Mutating a nanobody against an Alicyclobacillus endonuclease

The target is a putative endonuclease from Alicyclobacillus.

Target sequence: MSQWLIFWPIYLPMSGNRELGQKGERLAREYVKRTLGWHILSHNWRCSFGELDIIAQKSNKIIAIEVKTRSASLTMGYSNEAATTQKIKRMFKLLQYYLVHEQPMFNSIEFPEIQLDWIDIVMYREEVISFSHFTYEN

Starting nanobody, numbered sequentially along the chain: EVQLVESGGGLVQAGGSLGLSCSASGLDLSDYLTGWYRQAPGKQREFVARIIAAGDISYADTVKGRFTISRDNAKNTVYLQMNSLKPEDTAVYYCSSLVSFRGAYWGQGTLVTVSS

The structures and binding effects described here are a model's best guesses, computed rather than measured.

What happens if the nanobody's Arg50 becomes Thr? This CDR2 arginine rests against the target's Asn107 and hydrogen bonds to the backbone of Ile109.

Prediction: The mutant binds more weakly than the starting design, which remains the current lead. The model cannot place it reliably. Losing the loop contacts may be the cost here, though that does not show arginine to be essential.

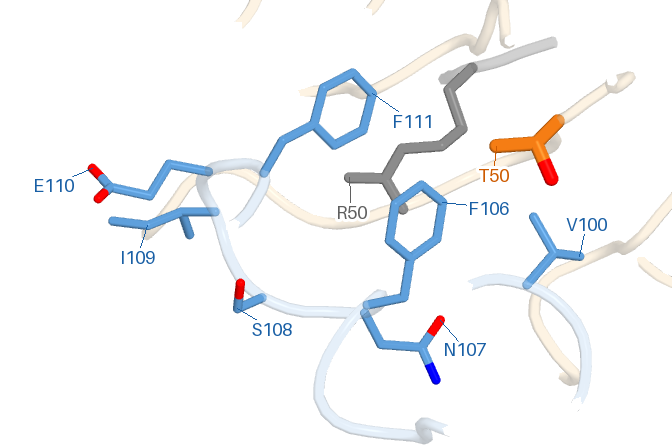
Arg50 to Thr near the target's Asn107 and Ile109, with the old side chain in gray, the new one in orange and target residues in blue. These views use one predicted model apiece and draw its polar contacts as dashes; the text counts only contacts that most of the models share.

How about Asp31 to Gln? In CDR1, the aspartate forms a salt bridge with the target's Lys89.

Prediction: The ranking is about level, and the mutation is not kept. The mutant's geometry is uncertain, but since glutamine is neutral, the salt bridge seems to add little.

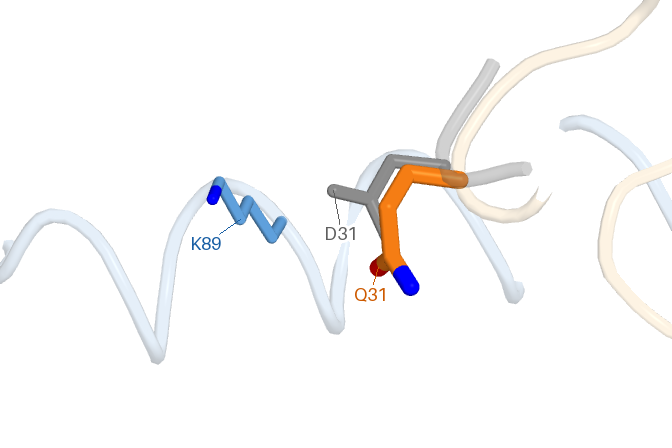
Asp31 to Gln beside the target's Lys89.

What do Ile52 to Phe and Asp56 to Gly do together? Both are in CDR2, where Ile52 lies against the target's Tyr97 and Val100, and Asp56 hydrogen bonds to its His101.

Prediction: The pair ranks worse and is dropped. No dependable structure emerges. A bulky ring could crowd the target helix and glycine gives up a hydrogen-bonding side chain, but the effects cannot be separated.

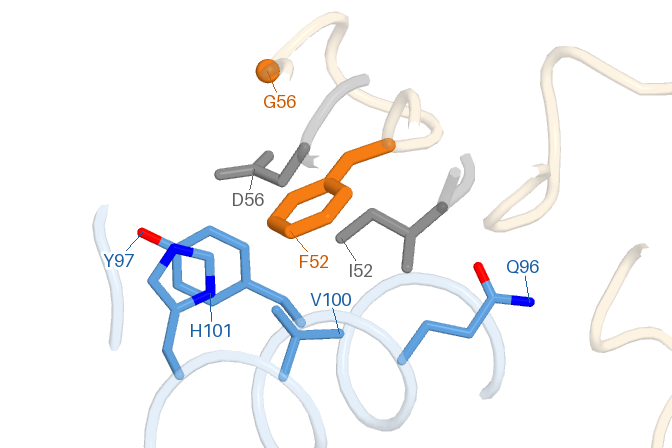
Ile52 to Phe and Asp56 to Gly by the target's Tyr97, Val100 and His101.

What is the effect of Leu33 to Arg? This CDR1 leucine touches the target's Gln96 and Phe111, and its backbone hydrogen bonds to Gln96.

Prediction: A weaker binder is expected, so leucine stays. The binding mode is unclear, but a long, charged side chain probably fits poorly where leucine covers an aromatic ring.

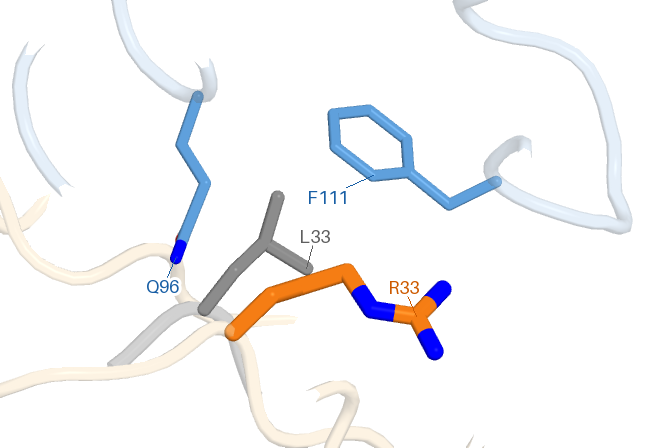
Leu33 to Arg with the target's Gln96 and Phe111.

Next, what about Ser100 to Met in CDR3? The serine only grazes the target's Phe92, Ile114 and Asn138.

Prediction: This mutant binds more tightly and becomes the current lead. Met100 settles against the target's Ile88 and Phe92, while the nanobody's Leu33 and Arg50 gain contact with the target's Phe106. A flexible, nonpolar side chain likely covers a greasy surface that serine is too short to reach.

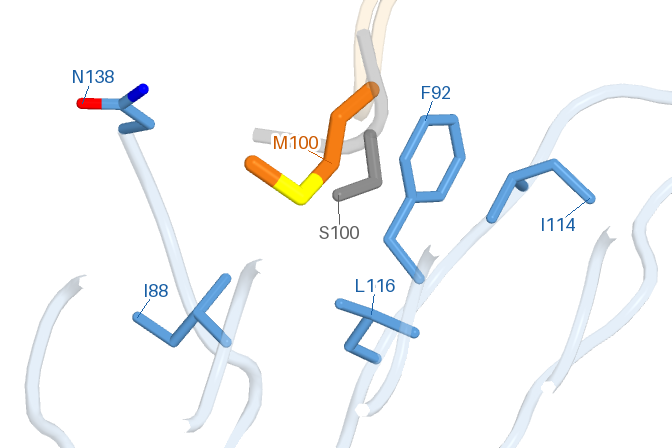
Ser100 to Met among the target's Ile88, Phe92 and Ile114.

How does Asp56 to Leu fare? In the current lead, the aspartate touches the target's Tyr97 and His101 and hydrogen bonds to the histidine.

Prediction: It is inferior by the score and is discarded. The model gives no trustworthy arrangement. Leucine is roughly aspartate's size but cannot accept a hydrogen bond, which suggests that polarity matters here.

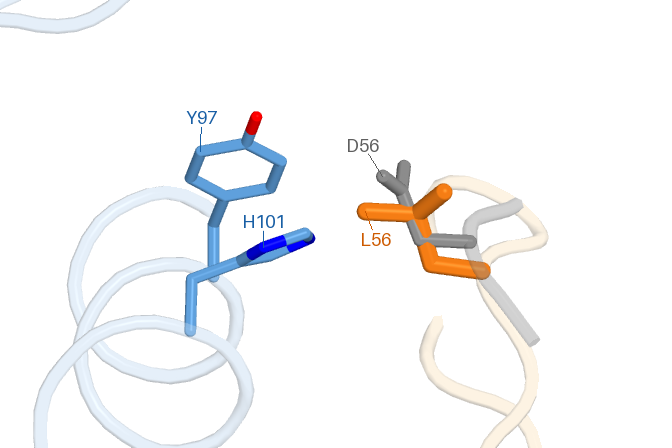
Asp56 to Leu near the target's Tyr97 and His101.

What follows from Ala54 to Leu? This small CDR2 residue contacts the target's Phe49.

Prediction: The mutant ranks better and takes over as the current lead. Leu54 keeps Phe49 and also reaches the target's Lys93 and Tyr97, probably burying more surface against the rings and the lysine's hydrocarbon stem. The nanobody's Phe101 gains a backbone hydrogen bond with the target's Ile114, while its Arg50, Ile52 and Leu98 lose some packing.

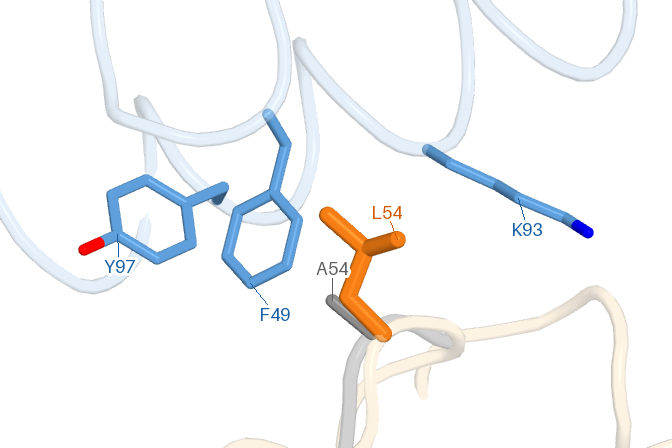
Ala54 to Leu with the target's Phe49, Lys93 and Tyr97.

What if Ile57 to Thr is paired with Gly103 to Ser? Ile57 in CDR2 has no consistent contact with the target, and Gly103 in CDR3 just brushes the target's Pro112 and Glu113.

Prediction: The double mutant is expected to be a stronger binder, and both mutations carry forward. Thr57 still makes no lasting contact and Ser103 only skims Glu113, although the nanobody's Ile52 regains the target's Val100. These contacts do not really explain the gain, and neither mutation can be credited alone.

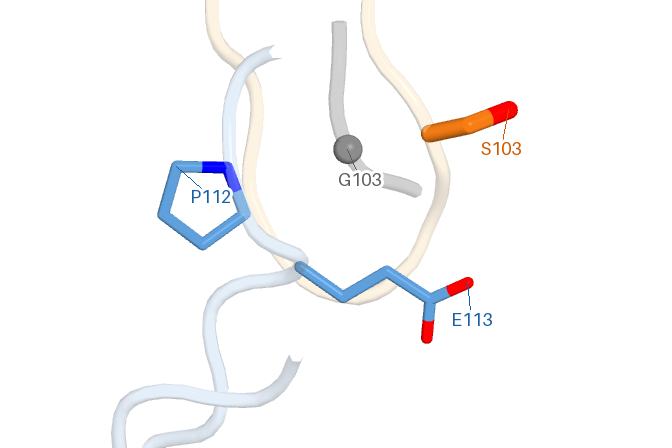
Gly103 to Ser near the target's Pro112 and Glu113.

What does Asp56 to Gly do by itself? The aspartate still sits against the target's Tyr97 and hydrogen bonds to its His101.

Prediction: Binding is weaker, and the current lead stands. Gly56 keeps only a faint contact with His101. As with leucine, the missing hydrogen bond is a likely cause.

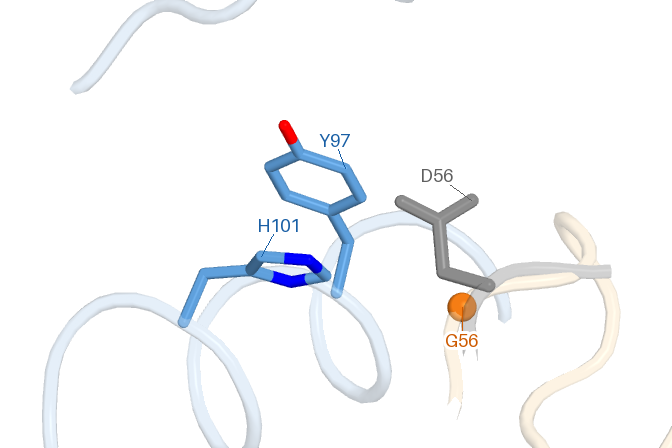
Asp56 to Gly by the target's Tyr97 and His101.

And Ala53 to Gly? This CDR2 alanine leans on the target's Lys93, and its backbone hydrogen bonds to Gln96.

Prediction: The mutant ranks worse and is set aside. The hydrogen bond survives, but the position loses Lys93, which the nanobody's Asp31 now touches. Alanine's methyl group may both fill a small gap and steady the loop.

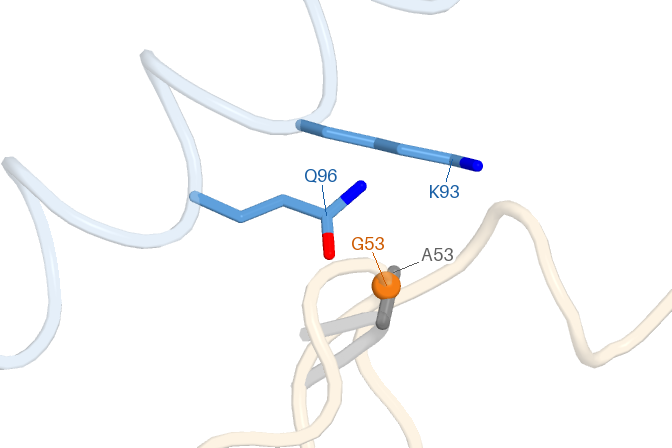
Ala53 to Gly with the target's Lys93 and Gln96.

What comes of combining Leu33 to Asp with Asp56 to Tyr? Leu33 contacts the target's Gln96 and Phe111, while Asp56 engages its Tyr97 and His101.

Prediction: The combination is expected to bind far more weakly and is rejected. The model cannot settle on a complex. Putting a charge on a nonpolar patch and replacing a compact hydrogen-bond acceptor with a large ring could both contribute.

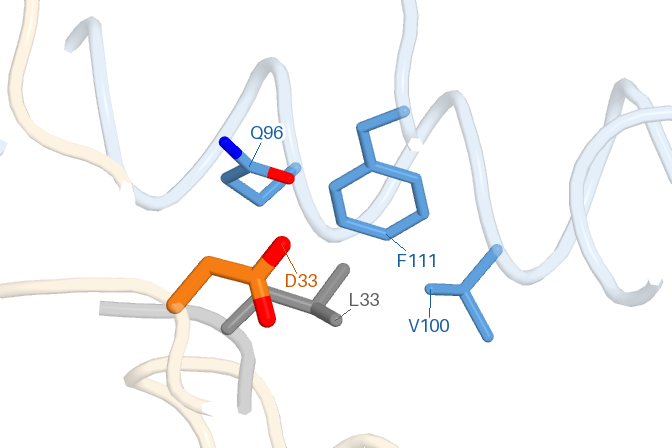
Leu33 to Asp near the target's Gln96, Val100 and Phe111.

How do Tyr32 to Asn and Ser58 to Thr perform together? Tyr32 in CDR1 rests on the target's Phe92, and Ser58 in CDR2 lightly touches its Val100.

Prediction: This mutant is superior by the score and is the new current lead. Asn32 makes only glancing contact with the target's Phe92 and Gln96, while Thr58 now presses against Val100. Threonine's extra methyl group suits a valine neighbor, but its contribution is not isolated. The tyrosine ring appears dispensable.

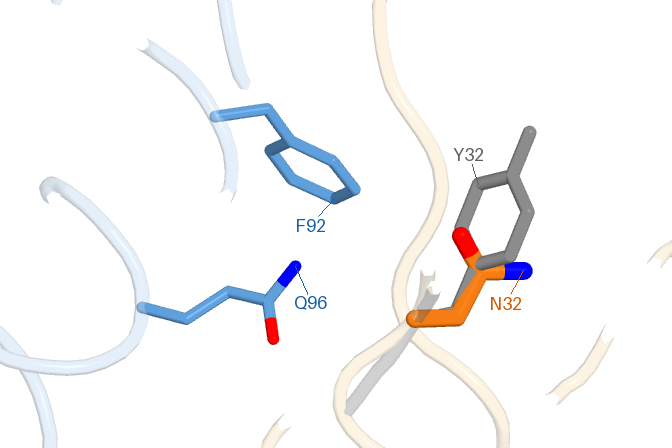
Tyr32 to Asn beside the target's Phe92 and Gln96.

Where does Leu98 to Gly leave the design? This CDR3 leucine nestles among the target's Phe92, Phe111 and Ile114.

Prediction: The ranking is essentially unchanged, and leucine is retained. Gly98 hardly reaches Phe92, and the nanobody's Leu33 and Arg50 lose hydrogen bonds. However, its Tyr37, Phe47 and Thr58 gain contacts with the target's Glu110, Ser108 and Asn107, respectively. That shift may offset the lost nonpolar packing.

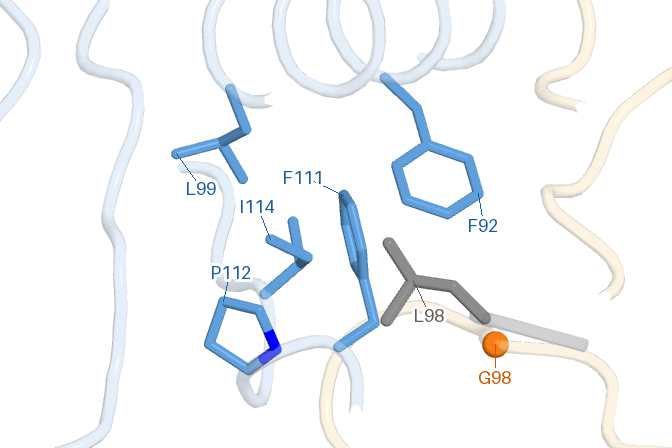
Leu98 to Gly among the target's Phe92, Phe111 and Ile114.

What about Ala53 to Pro? The alanine still touches the target's Lys93 and bonds to Gln96 through its backbone.

Prediction: The mutant binds more weakly, so alanine stays. Pro53 touches both target residues, but the hydrogen bond is gone, and the nanobody's Ile52 and Asp56 lose some packing. Proline has no backbone NH to donate, which may explain the result. Taken with glycine, this suggests the site wants both a small side chain and an ordinary backbone.

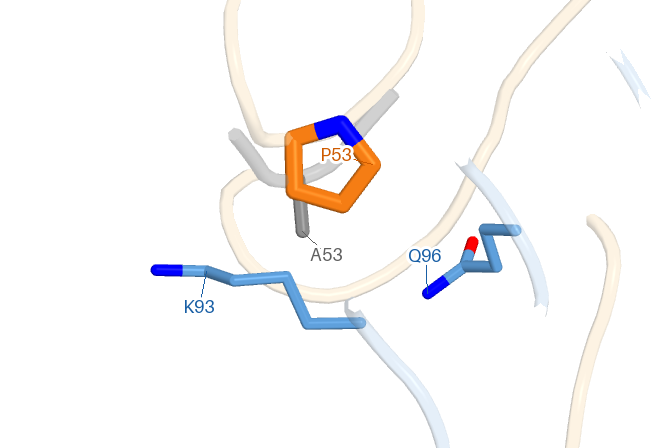
Ala53 to Pro with the target's Lys93 and Gln96.

How does the design respond to Ala104 to Pro? This CDR3 alanine lies against the target's Phe111.

Prediction: The two are about equal by the score, and the current lead is kept. Pro104 holds the same contact, and the nanobody's Phe47 picks up the target's Ser108. Either compact, nonpolar residue seems adequate here.

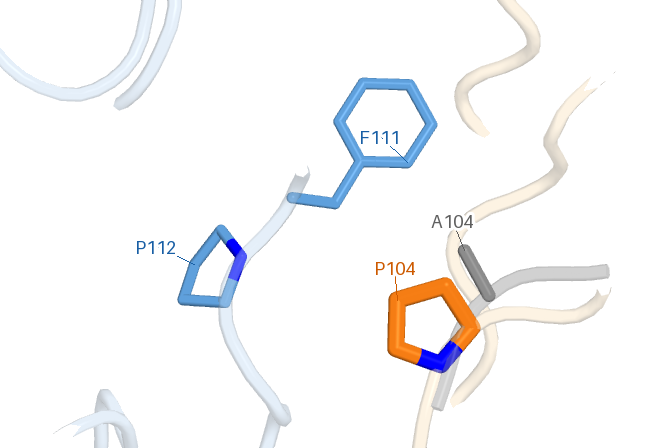
Ala104 to Pro near the target's Phe111 and Pro112.

What happens with Arg50 to Ser? The arginine now hydrogen bonds to the target's Asn107 and the backbone of Phe106, and also touches Phe111.

Prediction: The mutant binds more tightly and becomes the current lead. Ser50 only brushes the target's Val100 and Phe111, but the framework's Tyr37 gains a hydrogen bond to the target's Asn107 backbone, along with packing against Asn107 and Glu110. The nanobody's Phe47 and Phe101 lose some contacts. Removing the long arginine may let the target loop settle against the framework. Threonine ranked worse in the starting design, so smallness alone is no explanation, and its branching or the intervening mutations could account for the difference.

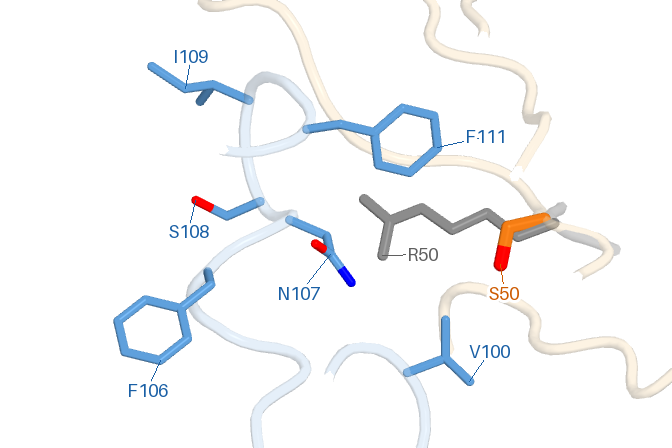
Arg50 to Ser near the target's Phe106, Asn107 and Phe111.

What does Asn32 to His change? The asparagine is only loosely in touch with the target's Phe92 and Gln96.

Prediction: The mutant ranks about the same and is not adopted. His32 restores a ring against Phe92, and the nanobody's Phe101 recovers its backbone hydrogen bond with the target's Ile114. Again, a ring at this position seems optional.

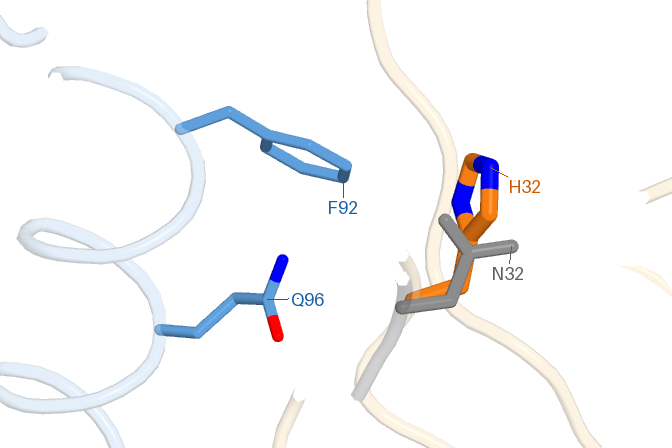
Asn32 to His beside the target's Phe92 and Gln96.

What is the result of Leu33 to Val together with Ser97 to Ile? Leu33 spans the target's Gln96, Val100 and Phe111, with a backbone hydrogen bond to Gln96, while Ser97 in CDR3 grazes Phe111.

Prediction: A weaker binder is expected, and neither mutation is kept. Val33 still touches Gln96 and Phe111 but loses Val100 and the hydrogen bond, and the nanobody's Thr58 also slips off Val100. Ile97 gets no better hold on Phe111. Valine may be too short, though either mutation could be responsible.

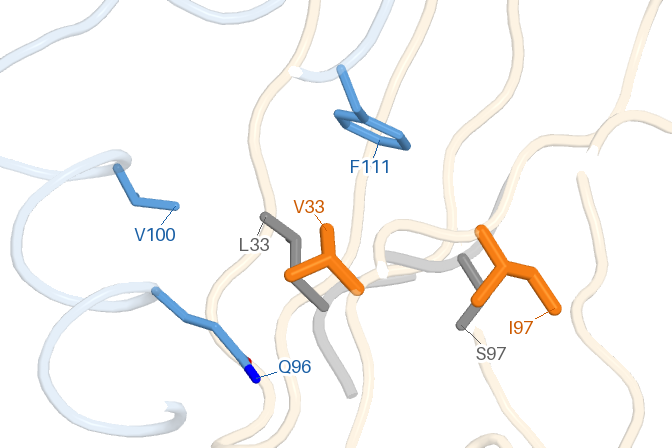
Leu33 to Val and Ser97 to Ile near the target's Gln96, Val100 and Phe111.

The best design overall carries Tyr32 to Asn, Arg50 to Ser, Ala54 to Leu, Ile57 to Thr, Ser58 to Thr, Ser100 to Met and Gly103 to Ser. It ranks far better than the starting nanobody, and its interface is modelled with confidence.

Final sequence: EVQLVESGGGLVQAGGSLGLSCSASGLDLSDNLTGWYRQAPGKQREFVASIIALGDTTYADTVKGRFTISRDNAKNTVYLQMNSLKPEDTAVYYCSSLVMFRSAYWGQGTLVTVSS

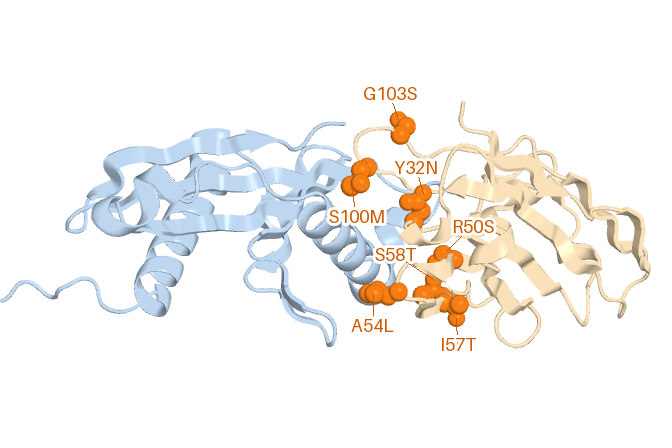
The final complex, with the target in pale blue, the nanobody in pale orange and the mutated side chains as orange spheres.

For this target, the predictions favor nonpolar side chains with enough reach to cover its exposed helical surface. The nanobody's Met100 lies over the target's Ile88, Phe92, Ile114 and Leu116, its Leu54 meets Phe49, Lys93 and Tyr97, and its Leu33 bridges Gln96, Val100 and Phe111. The nanobody's Ile52 and Thr58 share the target's Val100.

The favored polar anchors are the nanobody's Asp56, bonded to the target's His101, and the backbones of its Leu33 and Ala53, bonded to Gln96. With the other mutations in place, serine is preferred at nanobody position 50, and the framework's Tyr37, Arg45 and Phe47 hold the target loop from Asn107 to Phe111. Nanobody positions 31, 32, 98 and 104 tolerate the substitutions tried. The predictions argue against charge at position 33, glycine or proline at 53, and giving up the aspartate at 56.